A nanobody against the UPF0235 protein GXY02_03690

The surface covered by the nanobody was made of short helical stretches and neighbouring loops, rich in arginine and interspersed with aspartate and small uncharged residues. It belonged to the UPF0235 protein GXY02_03690 from an Actinomycetota bacterium. Binding was never measured, and every structure and outcome here was computed.

Target sequence: MTQTRDGGLSLAVWVTPGAQRSALAGVVDGRLRVRLAAPPVEGRANAELVRFVAQELRVTPRAVSLSAGGRSRRKLLHVAGVTLDDARRRLGL

Starting nanobody sequence: QVQLQESGGGLEQPGGSLRLSCATSGVISSIKLMGWYRQAPGKQRELVATFRNTGVTNYADFVEGRFTISRDNAKNTVYLQMNGLRPEDTAVYYCHADILPAGYPRYSDYWGQGTQVTVSS

Co-folded model of the target and the binder:
């Protein structure tokens, strides 16, 4: 997870759809693992990922966007309005 | 020990108004962030509004300009003015804060017990 030039954050995640609840599932090789309470359908899983990450980082969903990996389990998110130190604390990084 | 206590919930009719308050107790060095969340029966808890120590406020899209978050820094109290209430606003509203208690080495999250808001249909 790195700070971008615009003052936002770039966050790499690995997602597992189809869970009972969306949850942080630890960190492996510096990549955050996220289980999602959404079917493994691209639009639904991506929407739930944005919602869940926004909630965990105490930002509105508009502050979170998918910058890469729309059809992949490996996704890259951009997050505005949260500091690197706060995001690390909240995500366990 | 730091605690948050919400107040101001109740029953209201559509189009009505309520003002929620969240008082902070305890000896506090700093508060980075205060906010309001809500949870309706059978739904997940969702962000309503935040107020950061920089003065920046943010609102969920469903607020649609109807709610205003404000903070009294002298009292470490946050408010949510809720206007234009709708039946879908019915939920338990929770106060959240990211607080550094006096004498502690790091910020932690604190939550209130919740206050019920009910808007009749």

Numbering ran sequentially along each chain, without an antibody scheme. At the start, the binder's Leu33, Tyr37, His96 and Trp111 lay against target Arg58. In CDR3, Asp98 formed salt bridges with target Arg89 and Arg90, and Asp109 with Arg58 and Arg90. The binder's Lys32 and Asp61 paired with target Asp86 and Arg62, respectively.

The first design, L33Q in CDR1, was predicted to bind worse than the starting nanobody, which remained the running best. Leucine had rested against target Arg58, whereas glutamine left the complex without a reliable pose. The stem of an arginine is hydrocarbon, and a polar amide probably made it a poorer neighbour.

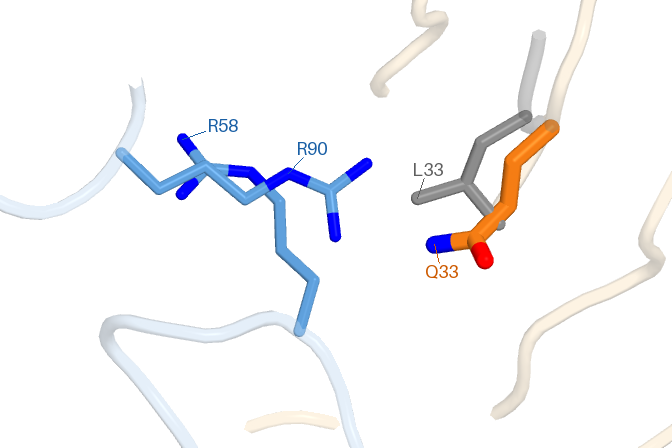
L33Q beside target Arg58 and Arg90, with the old side chain gray, the new one orange and target residues blue, as in all close-ups. Here and below, any dashes link polar atoms that lie close in one sampled model; some don't hold up in repeat predictions, and the text doesn't count them.

M34Q+L100P, in CDR1 and CDR3, was predicted to bind better and became the running best. Position 34 had no stable contact before or after, and Pro100 only grazed target Arg89, but the pose shifted. Binder Lys32 left target Asp86 and settled against Arg89, while binder Arg52 gained a salt bridge to Asp86 and a hydrogen bond to the Leu57 backbone. Hydrogen bonds from the binder's Arg45 and His96 were lost. The benefit may have come from this reseating, and neither substitution could be credited alone.

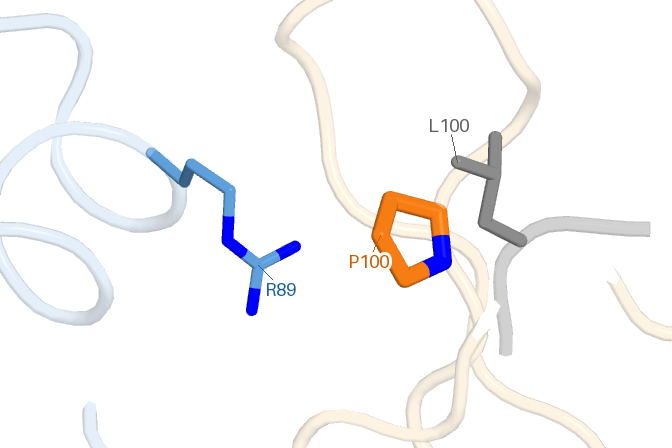
L100P near target Arg89, with the old binder laid onto the new pose.

T50R+N58T, both in CDR2, was predicted to be very harmful. Binder Thr50 had brushed target Arg58, and binder Asn58 had brushed Val59 and Thr60; afterwards no dependable pose emerged. Another arginine so close to target Arg58 may have been repelled, although the two effects were not separated.

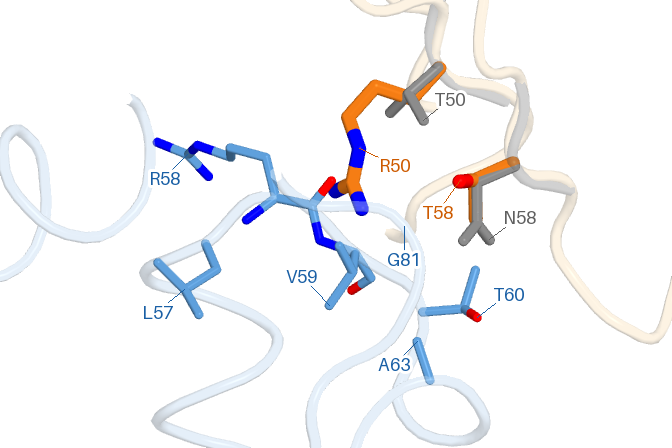
T50R+N58T laid onto the earlier pose, with target Leu57 through Thr60, Ala63 and Gly81.

Much worse binding was predicted for Y59G+D109Y, and its placement was uncertain. Binder Tyr59 in CDR2 had only skimmed target Thr60, but Asp109 had bridged Arg58 and Arg90. Losing that negative charge was a plausible cause, though glycine could also have loosened the backbone.

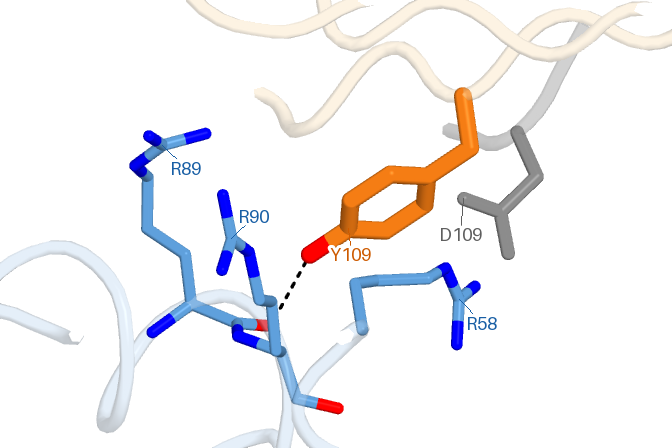
D109Y with target Arg58, Arg89 and Arg90.

D109R on its own was predicted to bind far worse. It put a positive side chain where a carboxylate had paired with target Arg58 and Arg90, and no convincing pose remained. Attraction had presumably turned into repulsion.

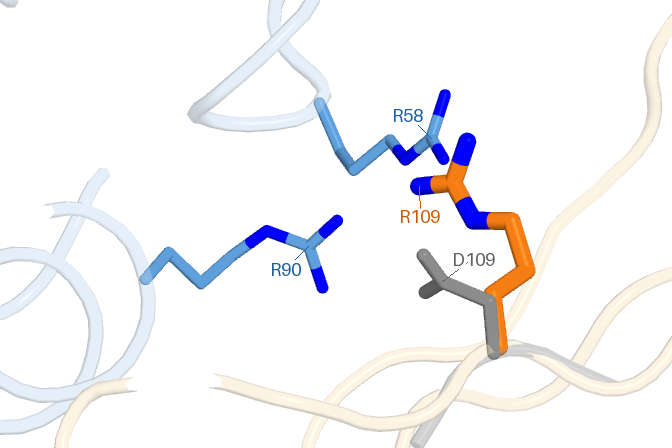
D109R laid onto the earlier pose, with target Arg58 and Arg90.

R106P in CDR3 was predicted to be strongly harmful, leaving the binder with no settled position. Arg106 had made only glancing contact with target Arg89, too little to explain the result. Proline may have restricted the loop in a way this design could not absorb.

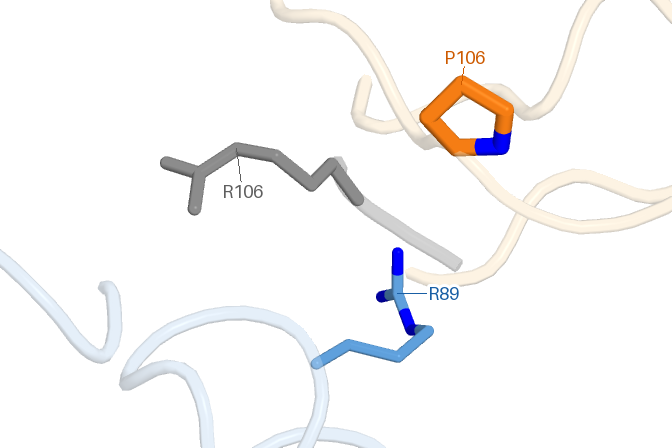
R106P laid onto the earlier pose, near target Arg89.

Next door, P105Y was predicted to bind much worse, also without a trustworthy pose. Pro105 had no lasting contact with the target, so the contacts offered no explanation. Its ring might have helped to shape CDR3.

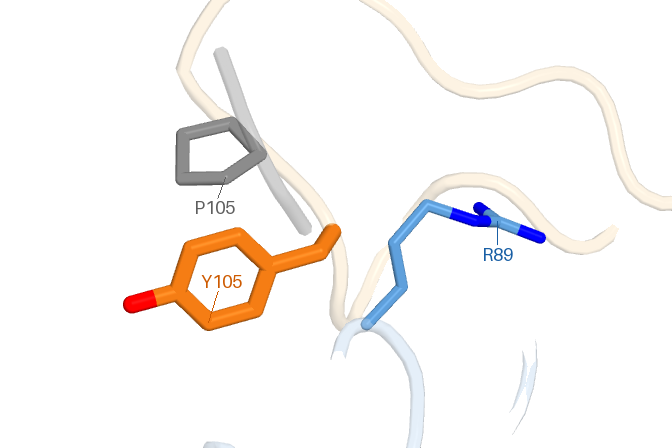
P105Y laid onto the earlier pose, near target Arg89.

L33I was predicted to be helpful and was carried into the running best. Isoleucine lay against target Arg58 as leucine had, and binder Asn58 now nestled against target Val59. Taken with the glutamine result, this suggested that position 33 suited a hydrophobic side chain, with the earlier branching of isoleucine perhaps fitting more closely.

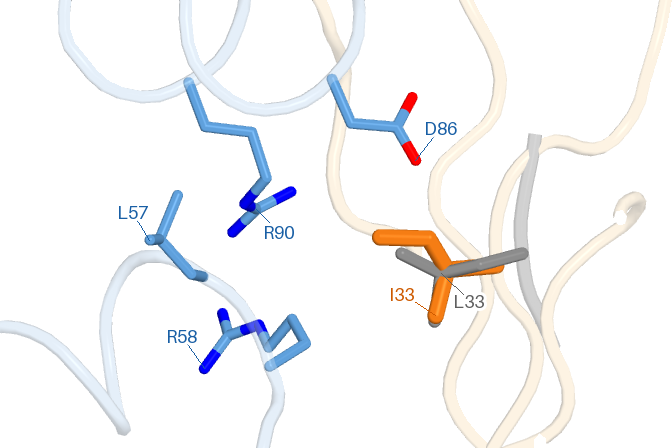
L33I with target Leu57, Arg58, Asp86 and Arg90.

For D98L, the prediction was far worse binding. The CDR3 aspartate had formed salt bridges with target Arg89 and Arg90, and with leucine the pose became unreliable. A hydrocarbon of similar size offered those charges no partner, which probably accounted for the loss.

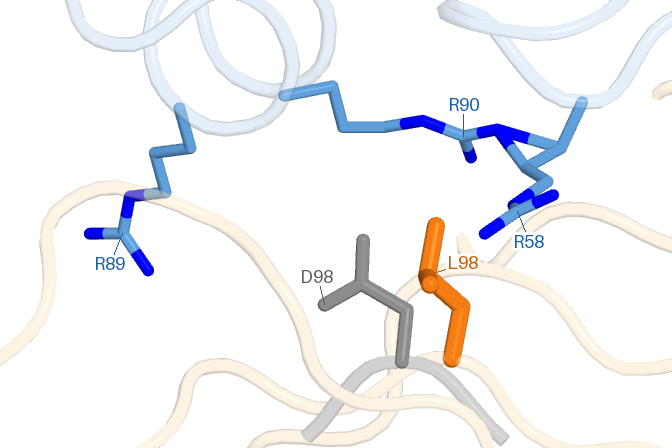
D98L with target Arg58, Arg89 and Arg90.

Y107H+D109P was predicted to be very harmful and yielded no credible arrangement of the complex. It replaced a CDR3 tyrosine that leaned on target Arg90 with a smaller ring, and removed the carboxylate serving Arg58 and Arg90. Either change, or the backbone constraint of proline, could have contributed.

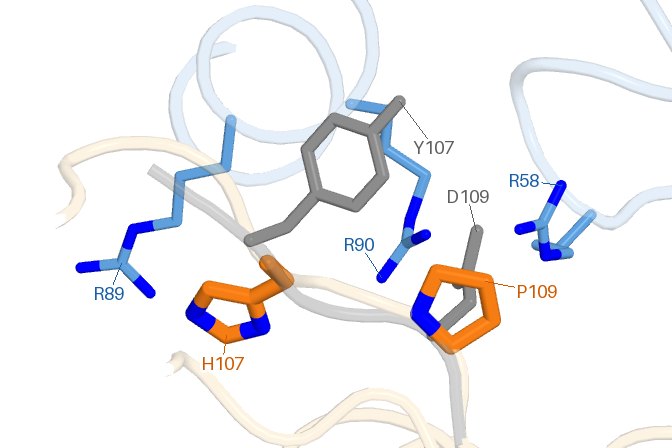
Y107H+D109P with target Arg58, Arg89 and Arg90.

D98Q was predicted to bind much worse than the running best, with no well-defined pose. Glutamine can form hydrogen bonds but is neutral, so polarity alone seemed unable to replace the salt bridges to target Arg89 and Arg90.

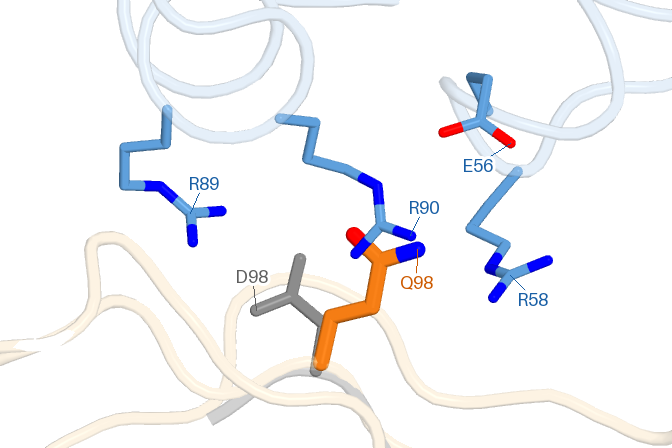
D98Q laid onto the earlier pose, with target Glu56, Arg58, Arg89 and Arg90.

D98Y, too, was predicted to be strongly harmful. Aromatic rings can stack on arginine, but here exchanging the salt bridges for a bulky, neutral ring left the binder's position in doubt.

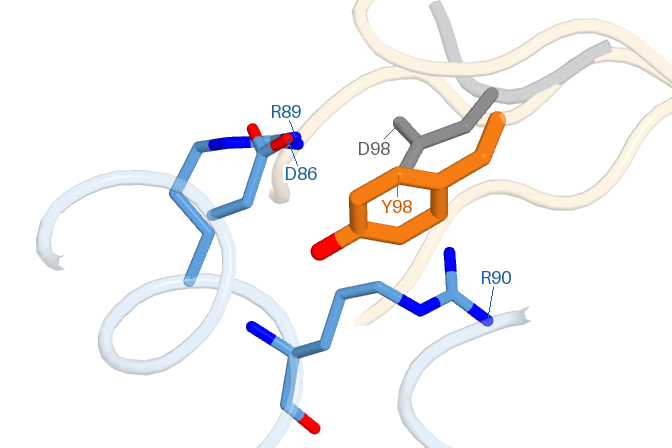
D98Y laid onto the earlier pose, with target Asp86, Arg89 and Arg90.

T50S+Y107L was predicted to bind worse, and in a different pose. Where Thr50 had brushed target Arg58, Ser50 lay against Gly92 and hydrogen-bonded to its backbone. Leu107 kept no regular contact in place of the tyrosine's hold on Arg90. The new bond apparently did not repay the rearrangement, though neither substitution was tested alone.

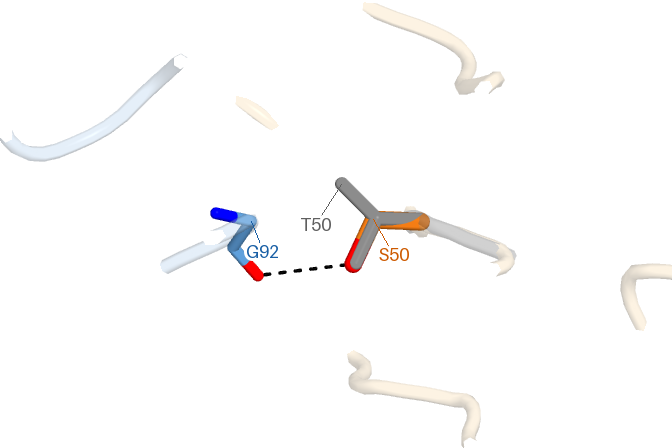
T50S near target Gly92, with the old binder laid onto the new pose.

Better binding was predicted for N58Q in CDR2, which joined the running best. Glutamine retained the contact with target Val59 and added hydrogen bonds to the backbone of Thr60 and Ala80. Its extra methylene probably brought the amide within reach of these loops. Binder Leu47 also came to rest on target Thr60, and binder Arg52 on Val82.

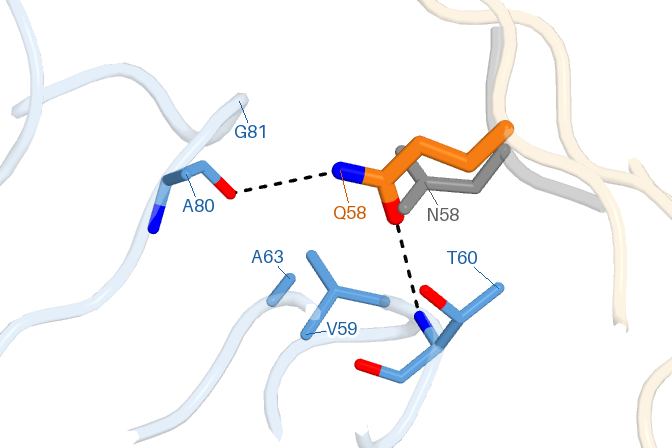
N58Q with target Val59, Thr60, Ala63, Ala80 and Gly81.

Q58N+R106P was predicted to bind far worse and could not be placed with confidence. It shortened the amide that had reached the backbone of target Thr60 and Ala80. It also replaced binder Arg106, which by then lay against target Arg89 and shared hydrogen bonds with it involving both backbones. Contacts in both CDR2 and CDR3 were thus disturbed at once.

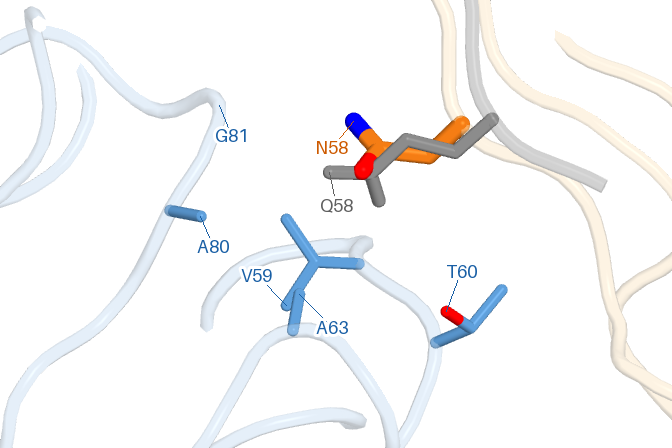
Q58N with target Val59, Thr60, Ala63, Ala80 and Gly81.

D98E was predicted to be very harmful. Glutamate kept the charge that had paired with target Arg89 and Arg90, yet no reliable pose survived. The site therefore appeared to need the short reach of aspartate as well as its charge.

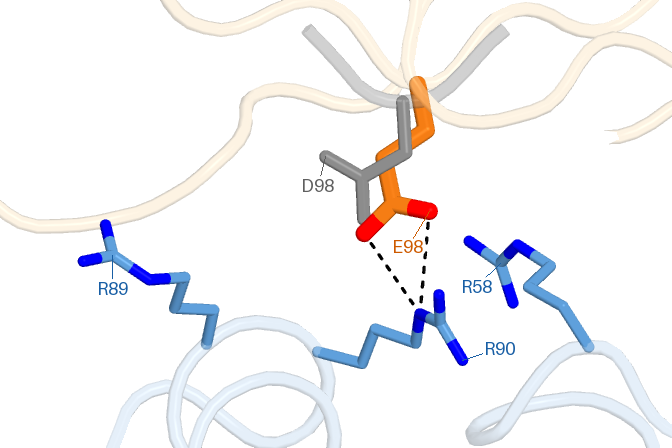
D98E with target Arg58, Arg89 and Arg90.

R106P alone, now with binder Gln58 present, was predicted to be harmless, and the running best was left as it was. Proline gave up the arginine's contacts with target Arg89, and binder Lys32 also drew away from that residue. This design differed from Q58N+R106P only at position 58, so the glutamine's hydrogen bonds may have anchored the binder well enough to tolerate a proline that had been costly in both designs with asparagine.

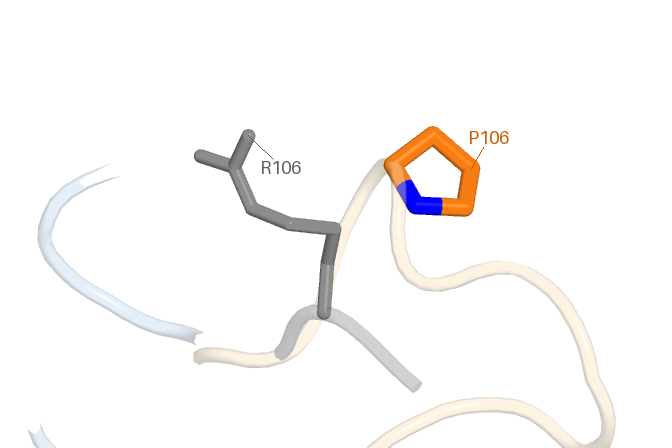
R106P with the old binder laid onto the new pose and no target residue close enough to draw.

Y59W+H96G was predicted to bind worse. Tryptophan skimmed target Thr60 much as tyrosine had, while glycine in CDR3 gave up the histidine's packing against target Arg58. Binder Asp98 traded Arg89 for Arg58, and Thr50 gained a hydrogen bond to the Arg58 backbone. Binder Tyr104 picked up a backbone hydrogen bond to Arg89 as Arg106 lost one and Lys32 lost its contact there. Removing the histidine ring may have prompted this reshuffle, but its effect was not isolated.

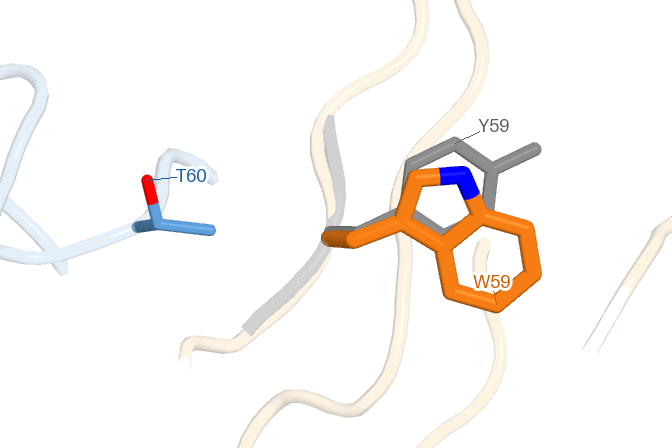
Y59W beside target Thr60.

The best design overall carried L33I+M34Q+N58Q+L100P. It was predicted to bind far better than the starting nanobody, with a confidently modelled interface.

Final nanobody sequence: QVQLQESGGGLEQPGGSLRLSCATSGVISSIKIQGWYRQAPGKQRELVATFRNTGVTQYADFVEGRFTISRDNAKNTVYLQMNGLRPEDTAVYYCHADIPPAGYPRYSDYWGQGTQVTVSS

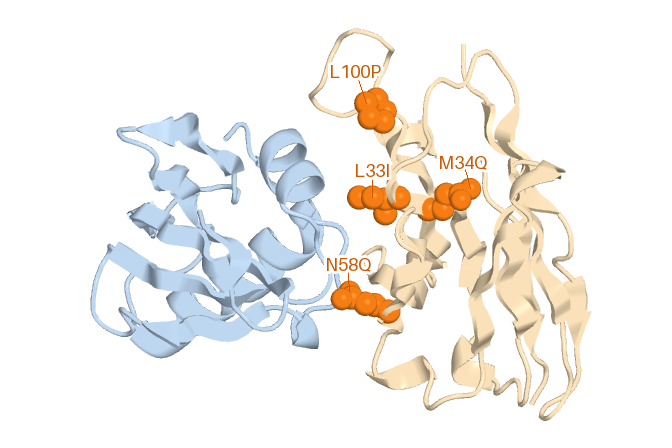
The final complex, with the target pale blue, the binder pale orange and the side chains that differ from the start as orange spheres.

Against this target, the predictions favored a binder built around target Arg58, Arg89 and Arg90. Aspartates at binder positions 98 and 109 met those charges, while hydrophobic Ile33 and the rings of His96, Pro100 and Tyr107 lay against the arginines. On the neighbouring loops, position 58 did best with glutamine, long enough to reach the target backbone at Thr60 and Ala80. Binder Arg52 engaged the target backbone and Asp86, while Lys32 and Asp61 paired with target Asp85 and Arg62, although these three binder positions were never varied.

The predictions argued against replacing either CDR3 aspartate, even with glutamate at 98, and against a polar amide at 33 or a tyrosine in place of Pro105. Arginine at 50 and the loss of the rings at 96 or 107 were suspect, but were seen only in paired substitutions. Proline at 106 brought no predicted gain and was tolerated only alongside Gln58.